Q: The target is the PepSY domain-containing protein from Xanthomonadales.

Target sequence: MFKAMTLAALLSAVGPVLATEPQRVAFTSIGKARIGMSERTLVRALGAPLTHVAAEVEEEGCFYASGRDLPQGVGLMMIDGRLARIDVSEGGVPTMSGAEVGTSEAKLKQLYGTRLIQQPHAYTGQEGHYLTVQSDDGRYGIRFETDGAWVTSFYAGTAKSIQYIEGCQ

Starting minibinder: MEDVKEFLRKYFGDKFRLIKVVRLRGGKLLIVRVDGKKFFFFYPKNSKDPKIYAVITPEEIRRLARL

The two are predicted to dock like this:
């Protein structure tokens, strides 16, 4: 048995870093990222630095960050230096209950039942919806945005942060 | 998304900030800040030669949402 073959096998095992299961969005987390973490704590938990998105708007204490170990279409909303909300704009990133971008409104109502509160979408009136579920303590929530048939995006975070329908503006 | 940003950059240069994209059945509503003012543009679903409509009203947004 060659020592070089053992070293090559270790390098091969490190190479494929793809997760075997999708990272799921809870009320307060995606993977190791949790609501309330500072950027330093997020970097330590994720094992990689964050990339700031639209950094020129940070003067209001709100910005988005991305991380290479997070799924495509995931943005981290940072408010006052702490993770406030997790935004999802692409399919393949489910909630703990299995909802994702592309889920039908009918399926969404099946997954969350009477916990799901429907409101007209701010920009589309009665054509699209906000569909919101709260955590049991009311401190957190998930808001799904729909076109009237399908989830087009969703975000999970503090009850206050999920009210920001234009994100960090 | 990158095609939307590339098209906006071609029209506005670096003077815009894309605030939000609202997906509609007929295309995308773009919420864009230019020179501190908020503008609404419609980007039709037909991406063969995408176009940006001018600034639109809340009533027009609701009409486009039904497409």
């Amino acid at each position: 048995m060659f020592k070089a073959m053992t070293l090559a096998a270790l390098l091969s095992a490190v190479g494929p870093v793809l997760a075997t299961e999708p990272q799921r969005v809870a009320f307060t987390s995606i993977g190791k990222a949790r609501i309330g973490m500072s950027e330093r704590t997020l970097v330590r938990a994720l094992g990689a630095p964050l990339t700031h998105v639209a950094a020129e708007v940070e003067e209001e204490g709100c910005f988005y960050a991305s991380g290479r170990d997070l799924p495509q279409g995931v943005g981290l909303m940072m408010i006052d230096g702490r993770l406030a909300r997790i935004d999802v704009s692409e399919g393949g990133v489910p909630t703990m209950s299995g909802a994702e971008v592309g889920t039908s409104e009918a399926k969404l109502k099946q997954l969350y039942g009477t916990r799901l509160i429907q409101q007209p979408h701010a920009y589309t009136g009665q054509e699209g919806h906000y569909l919101t579920v709260q955590s049991d303590d009311g401190r957190y929530g998930i808001r799904f945005e729909t076109d009237g048939a399908w989830v087009t995006s969703f975000y999970a975070g503090t009850a206050k942060s999920i009210q920001y329908i234009e994100g960090c503006q | 998304m990158e095609d939307v940003k590339e098209f906006l950059r071609k029209y506005f240069g670096d003077k815009f900030r894309l605030i939000k994209v609202v997906r509609l059945r007929g295309g995308k509503l773009l919420i864009v800040r230019v020179d501190g003012k908020k503008f609404f543009f419609f980007y039709p679903k037909n991406s063969k030669d995408p176009k940006i409509y001018a600034v639109i009203t809340p009533e027009e947004i609701r009409r486009l949402a039904r497409l």

A: All structures and binding effects here are model predictions, so experiments might show something different.

Q: What does Arg25Trp do in one of the binder's loops?

A: It is predicted to impair binding. Arg25 forms a salt bridge with the target's Glu127, while tryptophan finds no lasting partner. The loss of that charge pair probably explains the result.

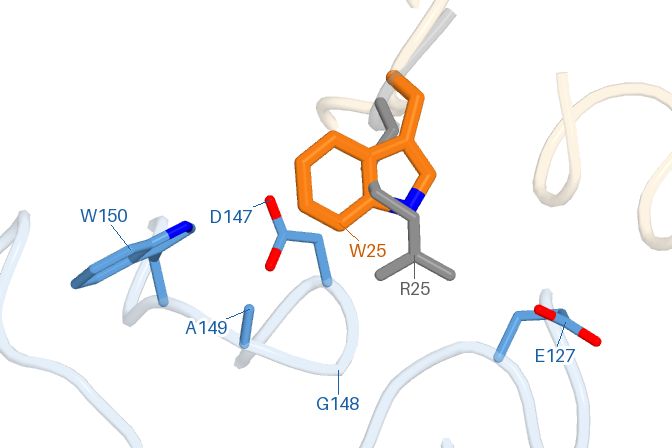
Arg25Trp near the target's Glu127 and Asp147, with the old side chain gray, the new one orange and target residues blue. Here and below, any dashes link polar atoms that lie close in one sampled model; the text goes by what most predictions agree on, which may be fewer bonds.

Q: What about Ile19Ser in the binder's first strand, with Arg62Ser in its second helix?

A: This variant comes out behind the starting design in the prediction. Ile19 rests against the target's Glu166 and Gln169, whereas Arg62 only grazes its Thr124, Gly125 and Glu127. Serine may be too small to replace that packing, but the variant's placement is uncertain and neither mutation is tested alone.

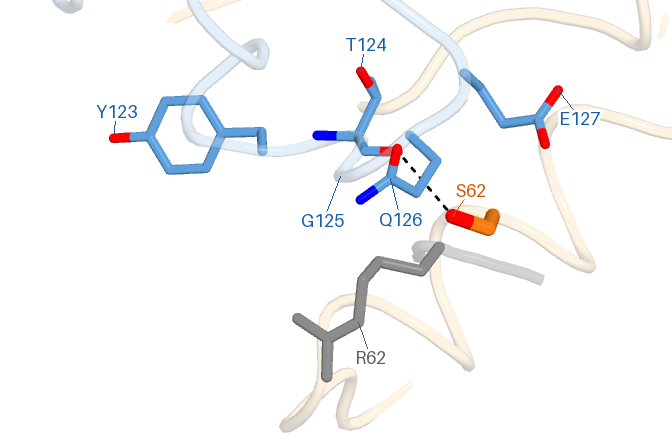
Arg62Ser beside the target's Thr124, Gly125 and Glu127.

Q: How do Ile31Met and Phe40Met fare, in the second and third strands?

A: They are strongly disfavored by the calculation. Both original residues press against the target's Tyr123. No reliable arrangement emerges for the variant, but flexible methionines plausibly hold that ring less well than a branched side chain and an aromatic one.

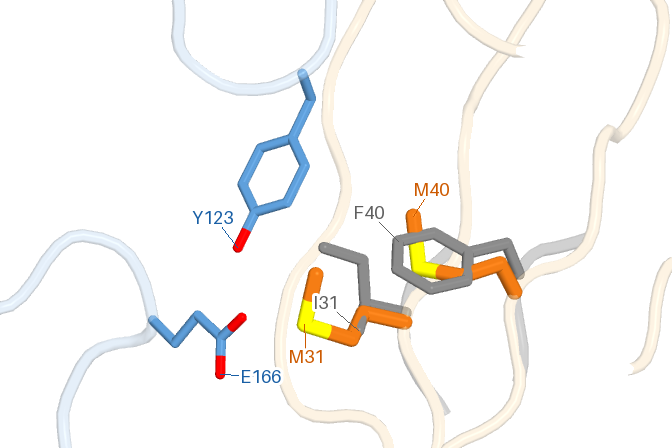
Ile31Met and Phe40Met with the target's Tyr123 and Glu166.

Q: And Lys20Gln in the first strand, with Arg33Asn in the second?

A: The pair is predicted to be very harmful. Lys20 lies against the target's Tyr123 and Ile165, forms a salt bridge with its Glu145 and hydrogen-bonds to the Ile165 backbone. Arg33 bonds to the backbone of the target's Gln169. Shorter, neutral amides cannot form a salt bridge and may not reach those backbones, though their contacts are unresolved.

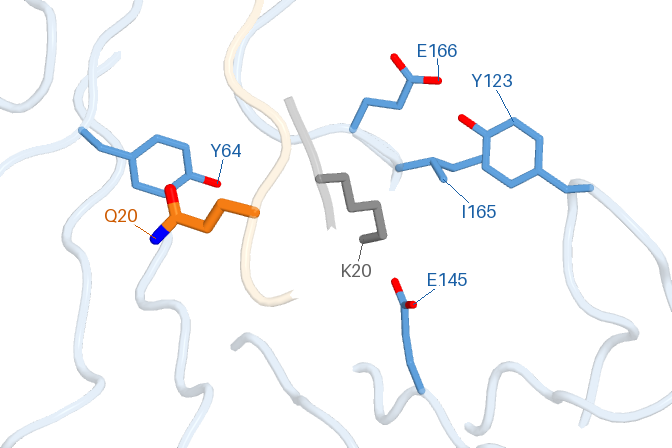
Lys20Gln among the target's Tyr123, Glu145 and Ile165.

Q: What happens with Lys38Phe alone, in the third strand?

A: It falls far behind in the prediction. Lys38 pairs with the target's negatively charged Glu166, which phenylalanine cannot do. The variant has no dependable position on the target, suggesting that this salt bridge helps anchor the binder.

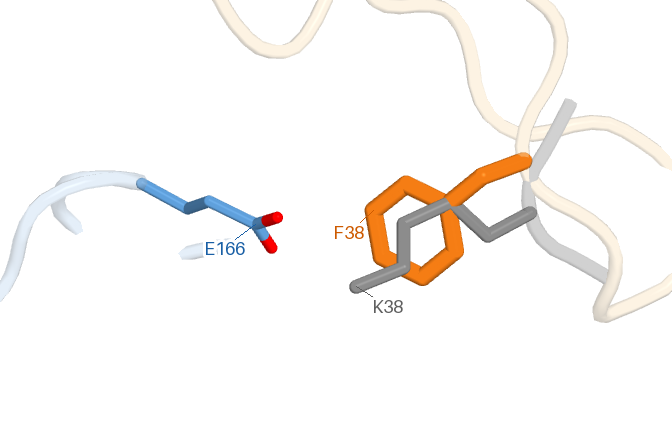
Lys38Phe, overlaid on the earlier design's pose, beside the target's Glu166.

Q: Suppose the strand mutations Lys20Glu and Ile31Phe are combined?

A: They are predicted to impair binding severely. Glutamate would put a negative charge near the target's Glu145, where lysine supplies a positive one, and phenylalanine might crowd the target's Tyr123. Either could be responsible, and the modelled complex is too uncertain to tell.

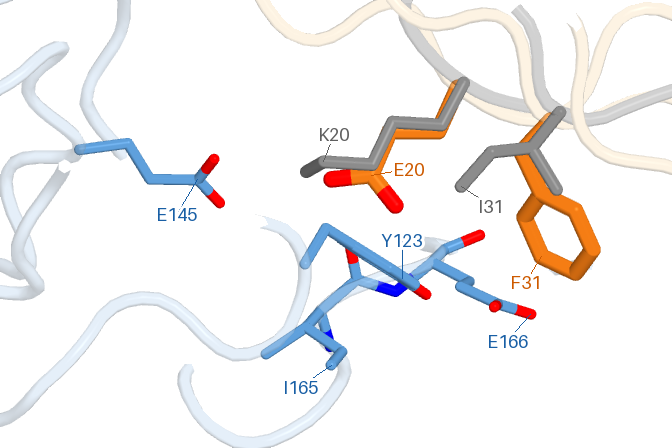
Lys20Glu and Ile31Phe, overlaid on the earlier pose, with the target's Tyr123 and Glu145.

Q: What of Arg17Trp and Ile19Asn, both in the first strand?

A: The calculation heavily disfavors them. Arg17 touches the target's Val57 and Gln169 and hydrogen-bonds to the Gln169 backbone, next to where Ile19 packs. The new contacts are unclear, but a bulky ring and a small polar group may fit this patch poorly.

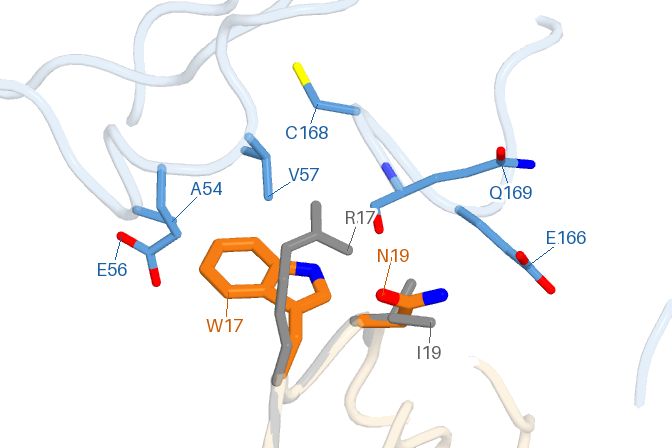
Arg17Trp and Ile19Asn, overlaid on the earlier pose, near the target's Val57, Glu166 and Gln169.

Q: How about Leu24Met in the first strand, with Lys51Glu in a loop?

A: This variant is predicted to improve binding and replaces the starting sequence as the best design so far. Leu24 only brushes the target's Thr124, while the longer methionine settles against it. Binder position 51 has no stable target contact with either side chain. The added packing is a plausible cause, though the two effects cannot be separated.

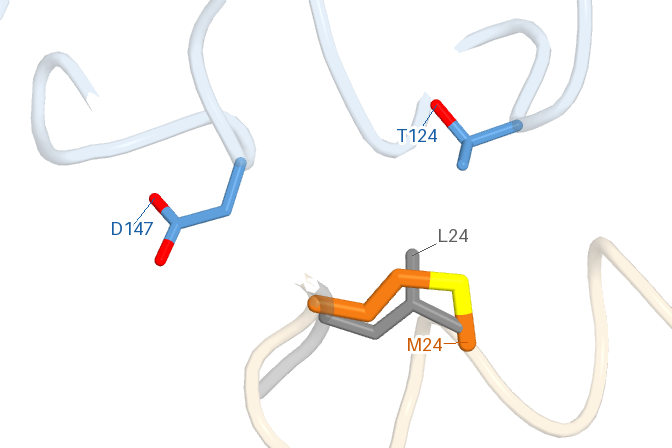
Leu24Met near the target's Thr124 and Asp147.

Q: With those two kept, what do Arg23Lys in the first strand and Ala54Pro in a binder loop do?

A: They come out far behind in the prediction. Lysine keeps arginine's packing against the target's Thr152 but loses its hydrogen bond to the Ser89 backbone. The target's Glu127 also loses the binder's Ala65 and Arg66, while gaining contacts with Arg25. Binder position 54 has no steady partner on the target either way. Proline might reshape that loop by restricting the backbone, but this pair cannot establish the cause.

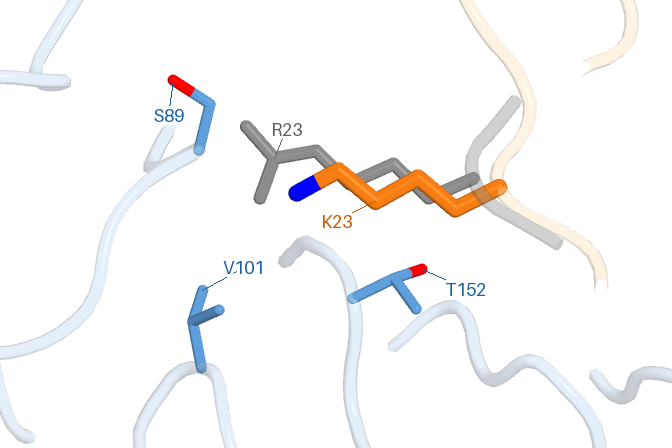
Arg23Lys with the target's Ser89, Val101 and Thr152.

Q: What does Leu29Phe do in the second strand?

A: It is predicted to be very harmful. Leu29 is another side chain resting on the target's Tyr123, and with phenylalanine the binder cannot be placed reliably. Both residues are hydrophobic, so size and shape probably matter here.

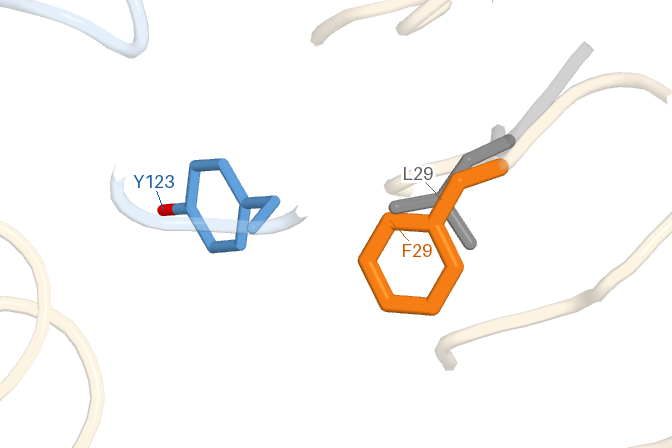
Leu29Phe beside the target's Tyr123.

Q: And Arg17Tyr with Lys38Tyr, in the first and third strands?

A: The variant is strongly disfavored by the calculation. It removes the arginine that bonds to the target's Gln169 and the lysine that pairs with its Glu166. Where the tyrosines would sit is uncertain, but the result echoes the earlier aromatic mutations at both positions.

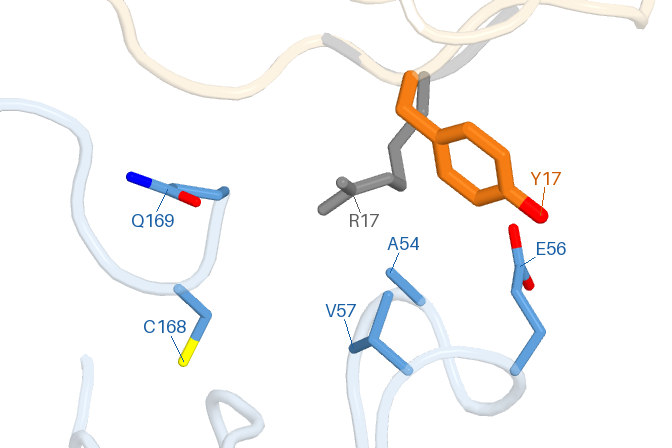
Arg17Tyr, overlaid on the earlier pose, near the target's Glu56, Val57 and Gln169.

Q: How does Arg17Leu fare by itself?

A: It is predicted to impair binding greatly. Leucine leans on the target's Glu56, giving up the Val57 and Gln169 contacts, including the hydrogen bond. The binder's Arg23 also loses its bond to the target's Ser89. Hydrophobic packing alone seems insufficient at position 17.

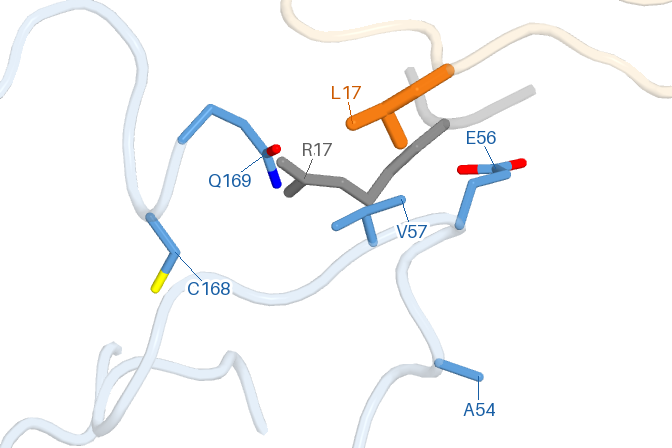
Arg17Leu with the target's Glu56, Val57 and Gln169.

Q: What about Gly26Ser, in the loop after the first strand?

A: It comes out ahead in the prediction and joins Leu24Met and Lys51Glu in the best design so far. Neither glycine nor serine touches the target consistently, so contacts do not explain the gain. Serine, being less flexible, might steady the loop.

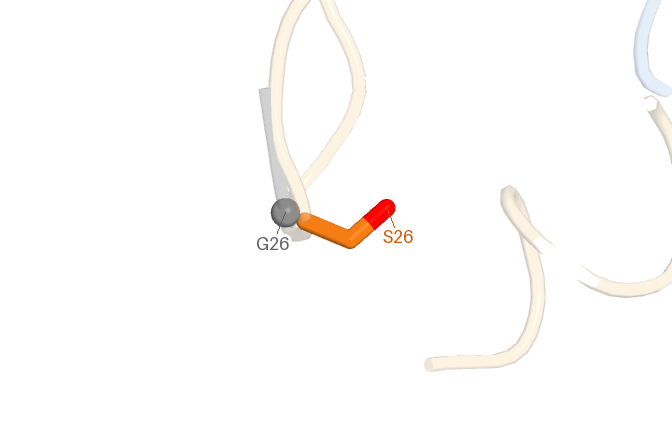
Gly26Ser, with no target residue close enough to be drawn.

Q: On that background, what does Arg23Gln do?

A: It is predicted to be harmless, with no real gain, so arginine stays. Glutamine still lies against the target's Thr152 but lacks arginine's hydrogen bonds to the Ser89 and Thr152 backbones. Those bonds therefore appear dispensable.

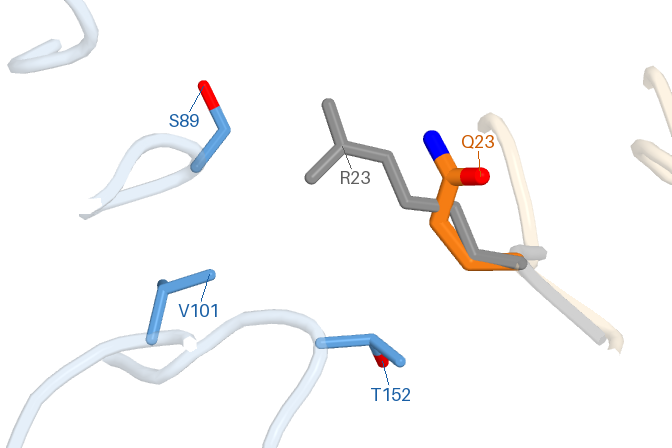
Arg23Gln near the target's Ser89 and Thr152.

Q: And Ala65Phe with Arg66Gln, in the second helix?

A: The calculation disfavors them. Ala65 fits against the target's Thr124 and Glu127, and Arg66 against Glu127, but neither replacement holds a contact. The binder's Ile61 also leaves the target's Tyr123, although Arg25 gains packing with Glu127. Added bulk, lost charge or both may unseat the helix.

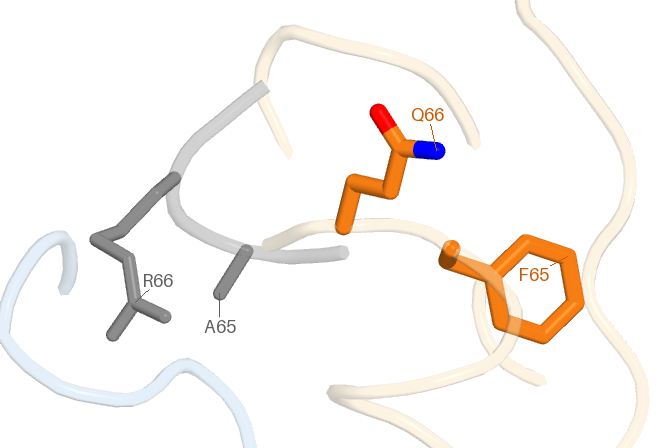
Ala65Phe and Arg66Gln, with the old binder overlaid on the new pose and no target residue close enough to be drawn.

Q: What happens with the charge reversal Arg17Glu?

A: It is predicted to be harmful. In the best design so far, Arg17 touches the target's Glu56, Val57 and Gln169 and forms a salt bridge with Glu56. Glutamate makes only a hydrogen bond to Gln169, and the binder's Arg25 loses its bridge to the target's Glu127. The binder's Lys20 and Arg33 gain contacts with the target's Tyr123 and Gln169, respectively, but these apparently do not compensate.

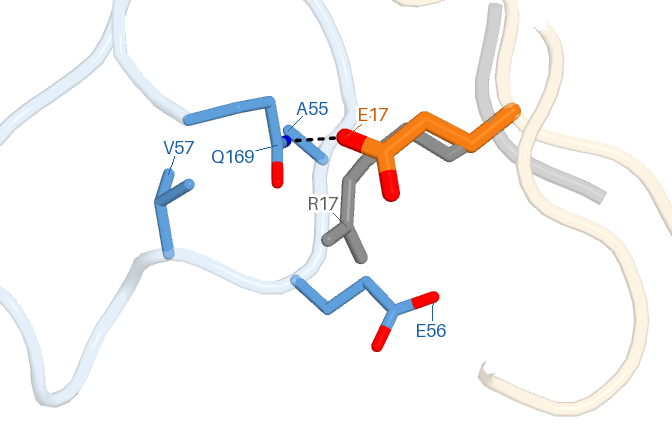
Arg17Glu beside the target's Glu56, Val57 and Gln169.

Q: How does Lys5Tyr, in the first helix, fare together with Arg23Lys?

A: The pair is favored by the calculation, and both are kept. Lys23 reproduces arginine's bonds to the target's Ser89 and Thr152 backbones and its packing against Thr152. Binder position 5 has no persistent target contact before or after, so contacts leave the gain unexplained. Lysine is evidently tolerated here, which suggests that the earlier setback involves Ala54Pro, although the backgrounds differ.

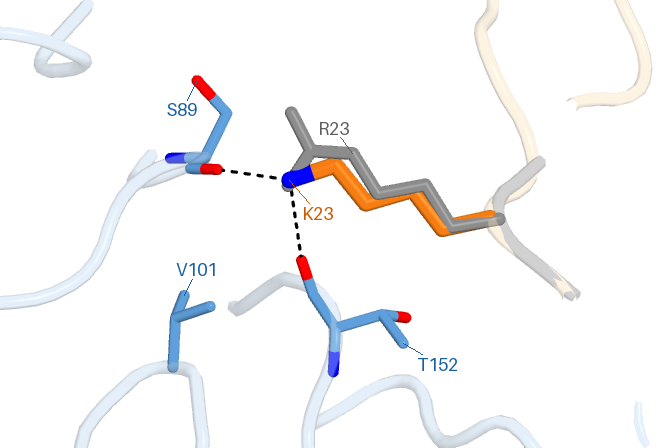
Arg23Lys beside the target's Ser89, Val101 and Thr152.

Q: Which design is best overall?

A: The one carrying Lys5Tyr, Arg23Lys, Leu24Met, Gly26Ser and Lys51Glu. It comes out far ahead of the start in the prediction, with a confidently modelled interface.

Final sequence: MEDVYEFLRKYFGDKFRLIKVVKMRSGKLLIVRVDGKKFFFFYPKNSKDPEIYAVITPEEIRRLARL

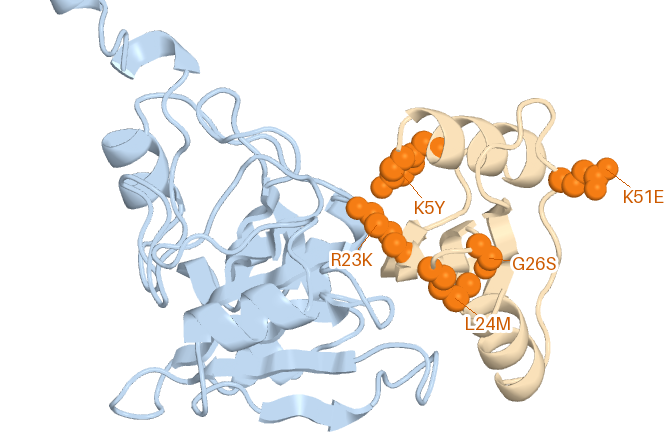
The final complex, with the target pale blue, the binder pale orange and side chains that differ from the start as orange spheres.

Q: What does this target want from a binder?

A: The predictions favor a closely fitted hydrophobic surface around the target's Tyr123, supplied by the binder's Val22, Leu29, Ile31 and Phe40. They also favor long, positive side chains facing the target's acidic residues: binder Lys20 to target Glu145, Arg25 to Glu127 and Lys38 to Glu166. The binder's Arg17 and Ile19 hold the target's Gln169, while Met24 and the small Ala65 cover its Thr124.

Single mutations support keeping Arg17, Arg25, Leu29 and Lys38; the case for the others rests on paired mutations or contacts alone. Binder position 23 is more forgiving, accepting arginine, glutamine or lysine. The predictions argue against aromatic or acidic replacements for the positive anchors, against reshaping the pocket around the target's Tyr123 and, tentatively, against proline at binder position 54. The favored variants leave these anchors intact and change the edge of the interface or residues outside it.